A nanobody against a bacterial DUF3088 domain-containing protein

This site on a bacterial DUF3088 domain-containing protein poses a mixed chemical problem. An alanine-rich stretch of helix lies beside strands bearing phenylalanines and glycines, with charged side chains nearby, most of them acidic. A binder has to cover the nonpolar surface while leaving those charges either solvated or paired.

Target sequence: MAAKDRLFVLDIDYADPAFAPRRFYCKDSVTVEGLLALFPERAGHIELVRVPWPRPRAAVVEALGEANQNLPALAFAEGGFANDIEAVLAALHTRHGFPERHP

Starting nanobody: QVQLVESGGGLVQTGGSLRLSCAASGRTSSIYGMGWFRQAPGKEREFVSSIRWSDGTTFYANSVKGRFTISRDNAKNTVYLQMNSLKAEDTAVYYCAASPFNVPEDTEERDFYYWGQGTQVTVSS

Structure prediction before any mutation:
Amino acid sequence: MAAKDRLFVLDIDYADPAFAPRRFYCKDSVTVEGLLALFPERAGHIELVRVPWPRPRAAVVEALGEANQNLPALAFAEGGFANDIEAVLAALHTRHGFPERHP
Amino acid sequence: QVQLVESGGGLVQTGGSLRLSCAASGRTSSIYGMGWFRQAPGKEREFVSSIRWSDGTTFYANSVKGRFTISRDNAKNTVYLQMNSLKAEDTAVYYCAASPFNVPEDTEERDFYYWGQGTQVTVSS
């Protein structure tokens, strides 16, 4: 059937070996996942993919290429992507009707 | 934040030419393409032309192919729409638009996030 846009986010609560034993979350991943949680009717057209922090991020590489592993990222069903937070939020607005971030 | 300012609209006779300009300012490094849409009274806004930043590829609506040419200024964040052989059906408000997305074709309205205020083009006999 028609493919959905895929929203790649970092798993919440991960380790970075450079800062062991501390645990982290990604602020931008939490932001976009929060939008999906708060607007479920809009979120129903998006496949959420949670990705472990360490690189290489195989699912992201497969979808967007090795050079584009920054998250969160939105892979468009018809091809193309947004992979910085400003572009991701813009795409969620124009493609899926989410509200815009307050300036 | 990206701001777009159109200029060059006006009144022109059928068969004439007009050149529209759109200057982008602000966070222009986040732009992956720019284009033009138009809206005639009582009609939905429609795609006219676009140019992709990554490789300079241009796209045109069938109704304007061969008559309109989109180009960009290499030294500036400015795009132009050269409109030749103008017809009455080209009368519309022309909107400049910019995309922050890495897409294969910038031909759909949802691909564009930033929009100008529009400039009126009127083609009279």
């Amino acid at each position: 059937m028609a493919a959905k846009d895929r929203l790649f986010v970092l798993d919440i609560d991960y380790a970075d070996p450079a800062f062991a034993p501390r645990r982290f979350y990604c602020k931008d991943s939490v932001t976009v996942e929060g939008l999906l949680a708060l607007f479920p009717e809009r979120a129903g057209h998006i496949e959420l993919v949670r990705v472990p922090w360490p690189r290489p991020r195989a699912a992201v590489v497969e979808a967007l290429g090795e050079a584009n592993q920054n998250l969160p990222a939105l892979a468009f069903a018809e091809g193309g992507f947004a992979n910085d937070i400003e572009a991701v939020l813009a795409a969620l607005h124009t493609r899926h009707g989410f509200p815009e971030r307050h300036p | 934040q990206v701001q777009l300012v159109e200029s060059g609209g006006g009144l022109v006779q059928t068969g004439g030419s007009l050149r529209l300009s759109c200057a982008a300012s602000g966070r222009t490094s986040s732009i992956y393409g720019m284009g033009w849409f138009r809206q005639a009274p009582g009609k939905e806004r429609e795609f006219v032309s676009s140019i992709r930043w990554s490789d300079g590829t241009t796209f045109y609506a069938n109704s304007v192919k061969g008559r309109f040419t989109i180009s960009r200024d290499n030294a500036k964040n400015t795009v132009y729409l050269q409109m030749n052989s103008l017809k009455a059906e080209d009368t519309a408000v022309y909107y400049c638009a910019a995309s922050p997305f890495n897409v294969p074709e910038d031909t759909e309205e949802r691909d564009f996030y930033y929009w100008g205020q529009g400039t009126q083009v009127t083609v009279s006999s």

All structures and binding changes here were computed by a predictive model, and none was measured. Numbering runs sequentially along each chain and follows no antibody scheme.

The starting design, the first baseline, engaged the target through CDR3. Its F101 lay against target F76, A87, A90 and A91. Binder N102 rested on target F81 and shared a main-chain hydrogen bond with it, while V103 and P104 covered target F76 and G79. Binder R110 formed a salt bridge with target E78 and touched T94 and R95, and D111 paired with target R95, though each also sat near a like charge. Binder Y113 lay across target A90, T94 and E100, hydrogen bonding to the last.

The first mutant combined Y32K, N102Q and E105Y, and predicted binding held steady. In CDR1, K32 just grazed target D84. Q102 kept the contacts with target F81, and position 105 stayed out of the interface. Elsewhere, binder R27 paired with target E86 and P100 met target A87, while R110 let go of target T94 and R95. These shifts may have cancelled out, and the baseline stayed as it was.

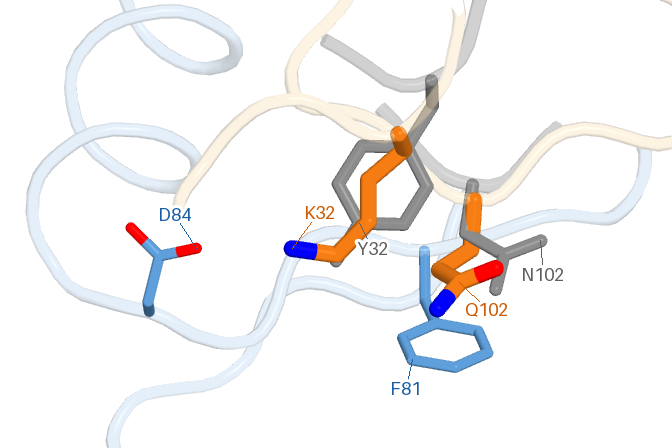
N102Q and Y32K with target F81 and D84, showing old side chains in gray, new ones in orange and target residues in blue. Dashes in these pictures mark polar contacts in a single prediction; the text counts only contacts that most of the models share.

Introduced into the baseline, F101M, R110M and Y113I produced a large loss in predicted binding. The model could no longer place the nanobody reliably, so there were no new contacts to read. Two aromatic rings had gone, along with the groups that bonded to target E78 and E100, and any of these losses could have contributed.

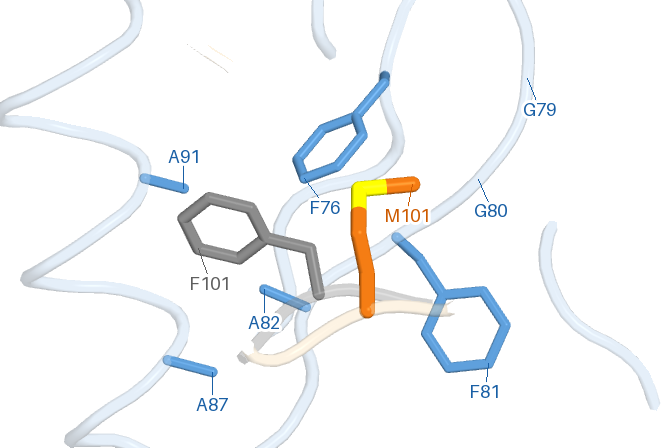
F101M with target F76, F81, A87 and A91.

Introducing N102Y alone lowered the predicted affinity and left the pose uncertain. The asparagine's hydrogen bond to target F81 had used main-chain atoms, which tyrosine also has, so the old contacts offered no clear explanation. Perhaps the larger ring was hard to accommodate in this background.

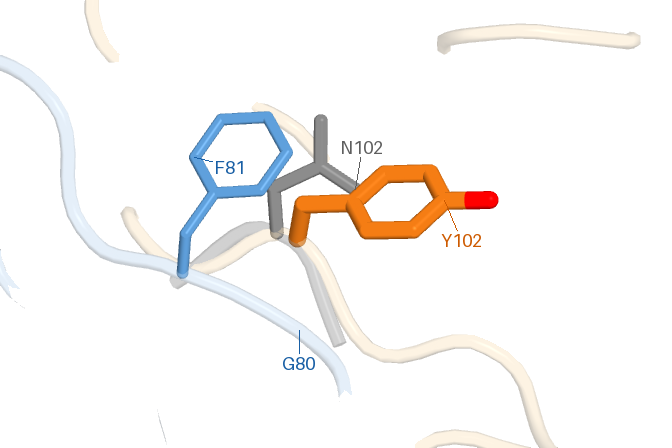
N102Y with target G80 and F81.

When Y114R was introduced into the starting design, the prediction was a severe impairment, with no dependable pose. This CDR3 tyrosine had made no lasting contact with the target, so the loss could not be traced to a broken interaction. The ring may have helped to support the loop.

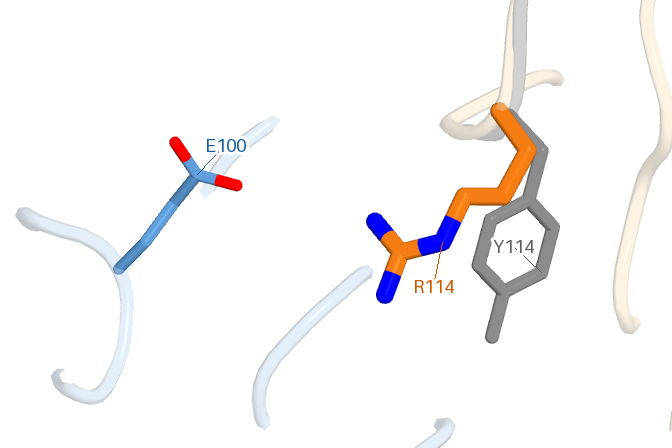
Y114R with target E100.

For S29Y, S54D and D106T, one in each CDR, the computed verdict was essentially unchanged binding. None of these positions held a steady contact before or after. As in the first mutant, binder R27 and P100 picked up target E86 and A87 while R110 released target T94 and R95, suggesting that this shift was not specific to either set of mutations. The starting design remained the baseline.

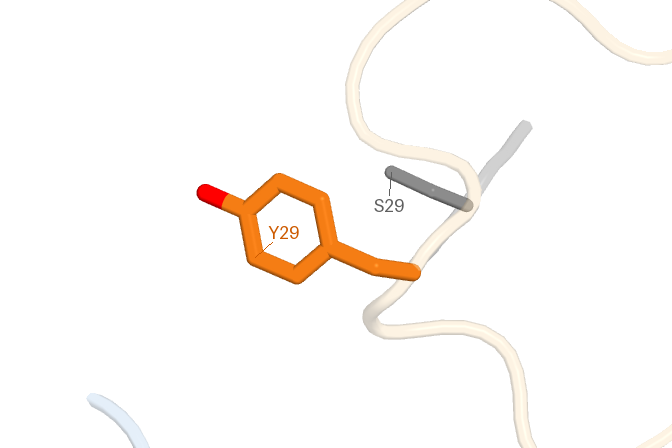
S29Y, with no target residue near enough to be drawn.

Added to the baseline together, R27N, Y32K and N102Y produced a gain in predicted binding. CDR1 now reached the target's acidic residues from two previously idle positions: N27 lay against target E86 and hydrogen bonded to it, and K32 formed a salt bridge with target D84. An amide donor and a cation are both natural partners for carboxylates. Y102 preserved the packing and main-chain bond with target F81. Binder Q1 and Y114 also gained hydrogen bonds to target E86 and P100 settled on target A87, although R110 lost target T94 and R95.

Since N102Y had been harmful alone and Y32K had appeared in a neutral mutant, the gain seemed to depend on context. R27N was not tested separately and could not be given the credit. All three mutations were carried forward as the new baseline.

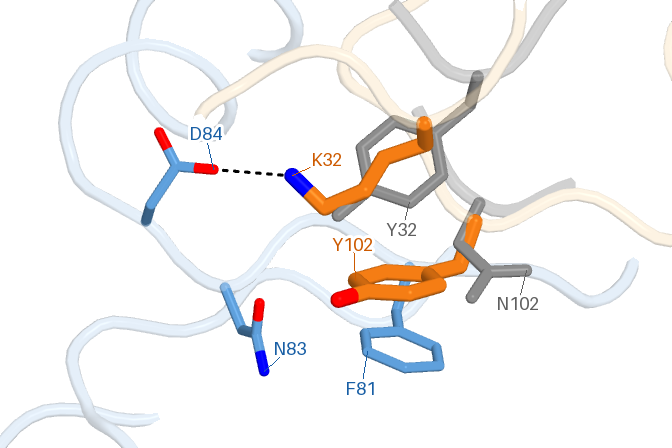
N102Y and Y32K with target F81, N83 and D84.

Introducing F101V into this baseline sharply lowered the expected affinity, and no reliable complex emerged. The phenylalanine had spanned target F76, A82, A87, A90 and A91. Alanines leave room for a large side chain to lie close to the helix, and valine, although nonpolar, was probably too short to cover that surface.

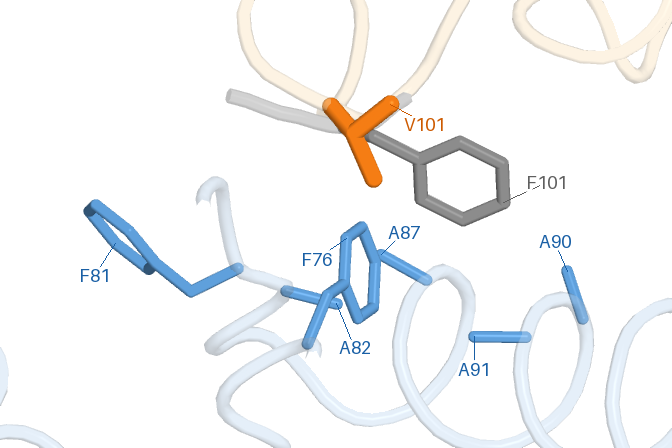
F101V with target F76, A82, A87, A90 and A91.

With N27Q, Y102I and Y114F in place, modelled binding was badly impaired and the pose was unresolved. These mutations lengthened one hydrogen-bond partner of target E86, removed the hydroxyl from another, and replaced the ring on target F81 with a branched side chain. Their effects could not be separated.

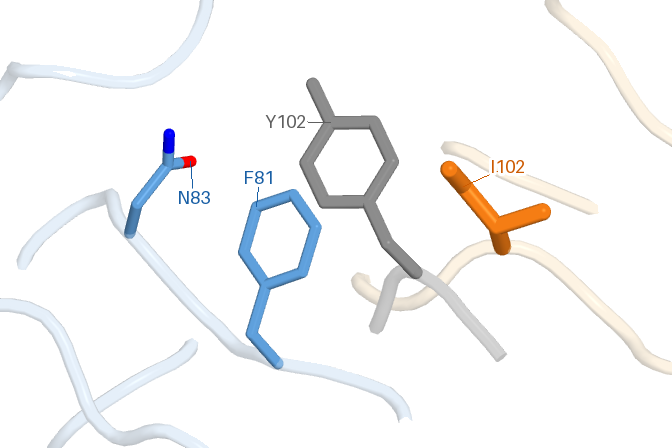
Y102I with target F81 and N83.

The verdict on P100A was much weaker predicted binding. The binder's proline had rested on target A87, and the alanine mutant could not be placed with confidence. Because proline restricts the backbone, I suspect that it also held the neighbouring F101 in position, something alanine would do poorly.

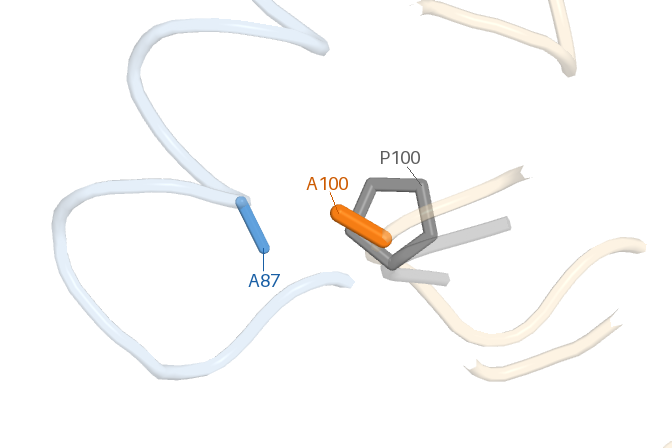
P100A with target A87.

Made in the same baseline, Y114I produced a steep drop in computed binding and no trustworthy pose. The tyrosine had been hydrogen bonding to target E86, which an isoleucine side chain cannot do. Losing a polar group near the target's acids may have mattered, as may branching so close to the loop's backbone.

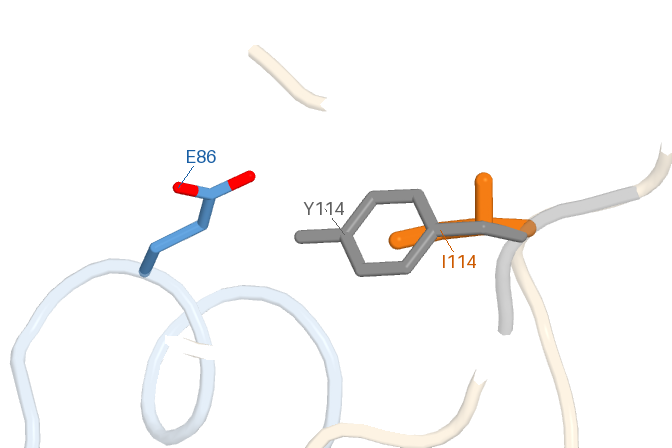
Y114I with target E86.

Introducing F101Y, Y102G and Y113L greatly reduced the predicted affinity, leaving the complex undefined. The first mutation brought a hydroxyl to the nonpolar patch, the second removed the side chain lying on target F81 and loosened the backbone, and the third gave up the hydrogen bond to target E100. Each was a plausible cost, but none was isolated.

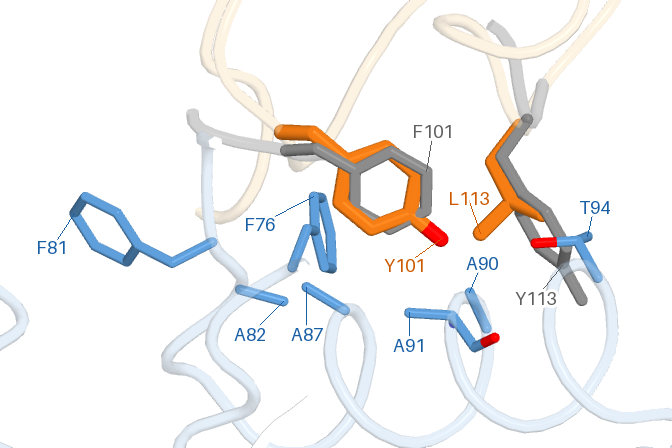
F101Y and Y113L with target F76, A87, A90, A91 and T94.

When N27R, Y102L and E109R went in together, the model predicted far poorer binding and settled on no convincing pose. Restoring arginine at 27 removed the amide that had bonded to target E86, and leucine replaced the ring against target F81. Binder E109 had no steady target contact, though reversing its charge could have disturbed CDR3.

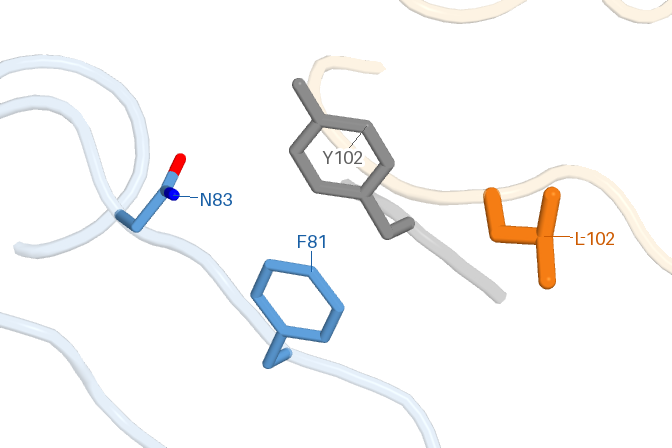
Y102L with target F81 and N83.

For Y102D alone, the computed verdict was much worse binding, with no secure placement. Aspartate could in principle keep the main-chain bond to target F81, but it put a small charged group where a ring had packed against that residue. Lost packing and the cost of desolvating a carboxylate were both plausible causes.

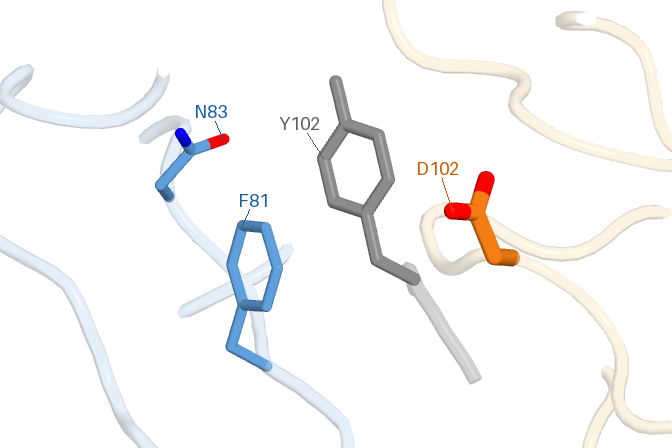
Y102D with target F81 and N83.

Introduced into the baseline, Y113F produced a loss in predicted binding. The ring still lay on target A90 and T94, and binder V103 even regained contact with target F76, but the hydrogen bond to target E100 was gone. Only a hydroxyl had been removed, so this was good evidence that the bond contributed beyond the ring's packing.

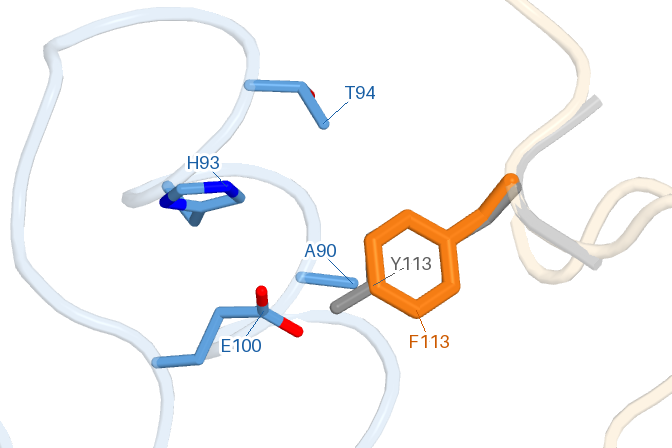
Y113F with target A90, H93, T94 and E100.

Introducing N27L, Y102E and Y114F cut the modelled affinity drastically, and the nanobody's position became uncertain. Both side chains that had hydrogen bonded to target E86 lost that ability, while a carboxylate replaced the ring on target F81. Either kind of mismatch might have been enough.

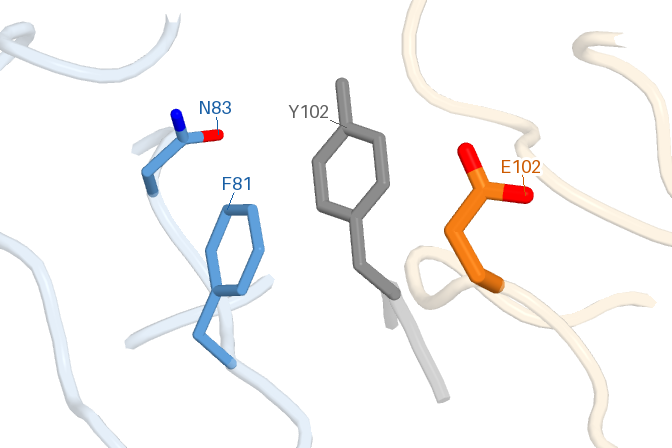
Y102E with target F81 and N83.

Once K32S, F101D and R110S were introduced, the prediction was a heavy impairment, without an interpretable pose. The serines removed the salt bridges to target D84 and E78, and aspartate offered a charge to the nonpolar patch around target F76. The valine mutant made position 101 a likely contributor, though its share here was unknown.

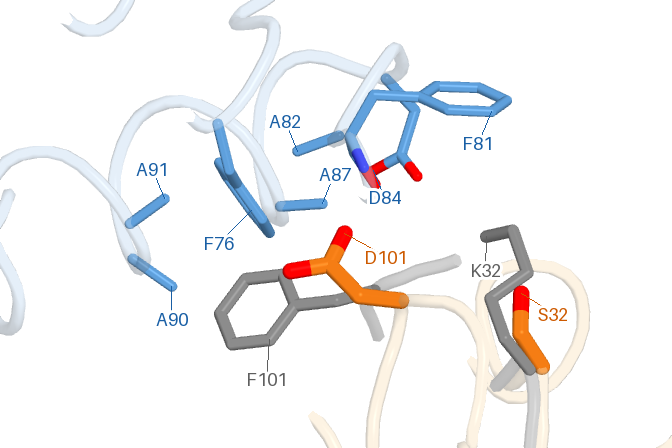
F101D and K32S with target F76, D84, A87, A90 and A91.

The verdict on D106Y was improved predicted binding. Neither residue at this CDR3 position made steady contact with the target. Binder V103 regained target F76, while the contacts of Q1 with target E86, K32 with target D84 and F101 with target A82 dropped out, so the contacts did not explain the gain. An effect on loop shape was possible. Charge removal alone was a less convincing reason, since D106T had been part of a neutral mutant. D106Y joined the baseline.

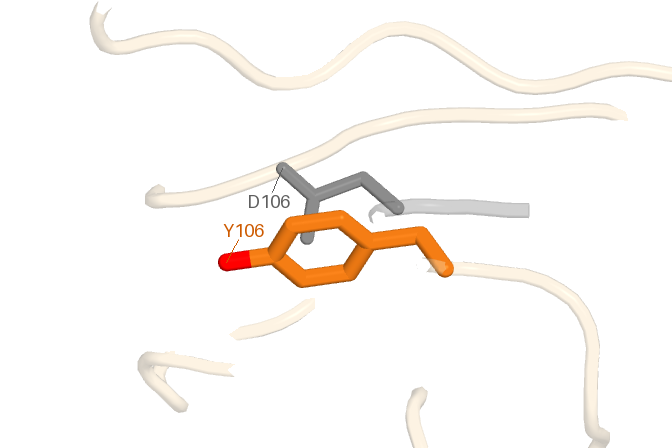
D106Y, with no target residue near enough to be drawn.

Placed in this new baseline, P100E, Y102F and Y113N produced a large fall in expected binding, and the model found no reliable arrangement. Phenylalanine retained a ring for target F81, but glutamate replaced the proline on target A87, and asparagine removed the ring over target A90 and T94. Single mutants had already shown binder positions 100 and 113 to be sensitive, so this said little about Y102F itself.

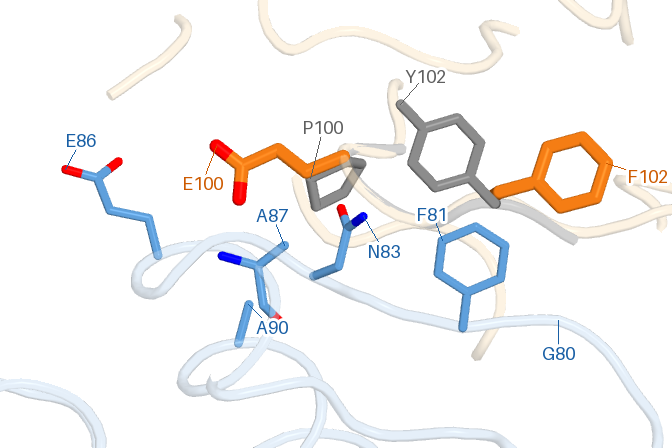
Y102F and P100E with target F81, N83, E86 and A87.

Introducing Y114R into the baseline carrying D106Y raised its predicted affinity. The tyrosine by then only brushed target E86, whereas the long, positive arginine formed a salt bridge with target E100, the carboxylate already engaged by binder Y113. Packing against target T94 passed from Y113 to R110, and the mutation was kept. It had been very damaging in the starting design, so the intervening mutations presumably let the loop present the arginine usefully or manage without the ring.

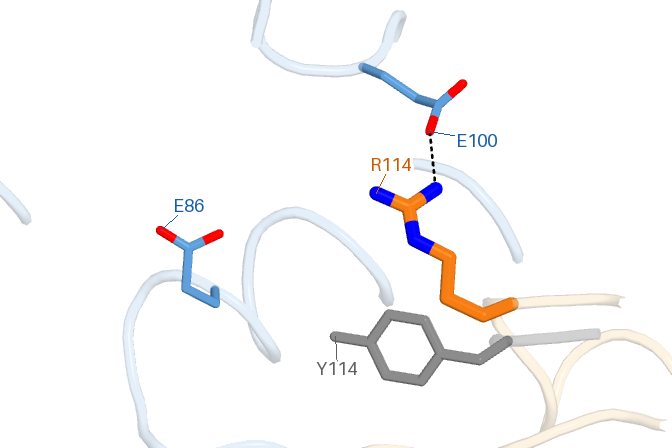
Y114R with target E86 and E100.

The best design thus carried R27N, Y32K, N102Y, D106Y and Y114R. It was predicted to bind far better than the starting nanobody, and its interface was modelled with confidence.

Final sequence: QVQLVESGGGLVQTGGSLRLSCAASGNTSSIKGMGWFRQAPGKEREFVSSIRWSDGTTFYANSVKGRFTISRDNAKNTVYLQMNSLKAEDTAVYYCAASPFYVPEYTEERDFYRWGQGTQVTVSS

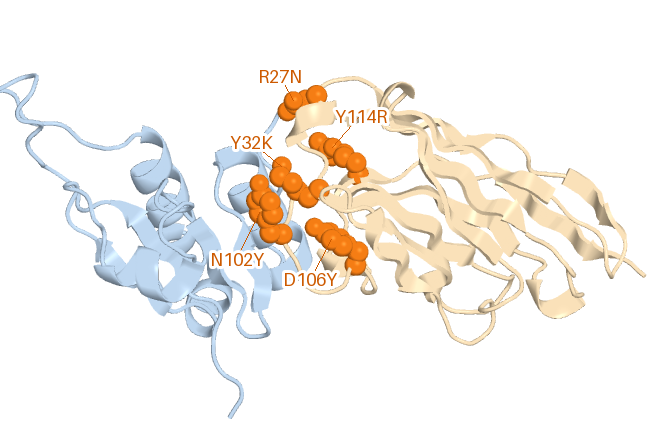
The final complex, with the target in pale blue, the binder in pale orange and side chains that differ from the start as orange spheres.

For this target, the predictions favored an interface carried by CDR3. Its core was proline at binder position 100 against target A87 and phenylalanine at 101 across target F76 and the alanines, with V103 and P104 extending the nonpolar cover. Position 102 paired its backbone with target F81, and tyrosine served well there in the company of N27 and K32. Around that core, the favored side chains complemented the target's acids: R110 for target E78, and for target E100 both Y113, with its hydroxyl, and R114, once the other mutations were present. Tyrosine at 106 helped without a steady contact.

The predictions argued against replacing the proline with alanine, shrinking F101, putting an acid at 102, removing the hydroxyl at 113 or placing isoleucine at 114. They also cautioned against transferring Y102 or R114 in isolation, since each was favored only alongside other mutations.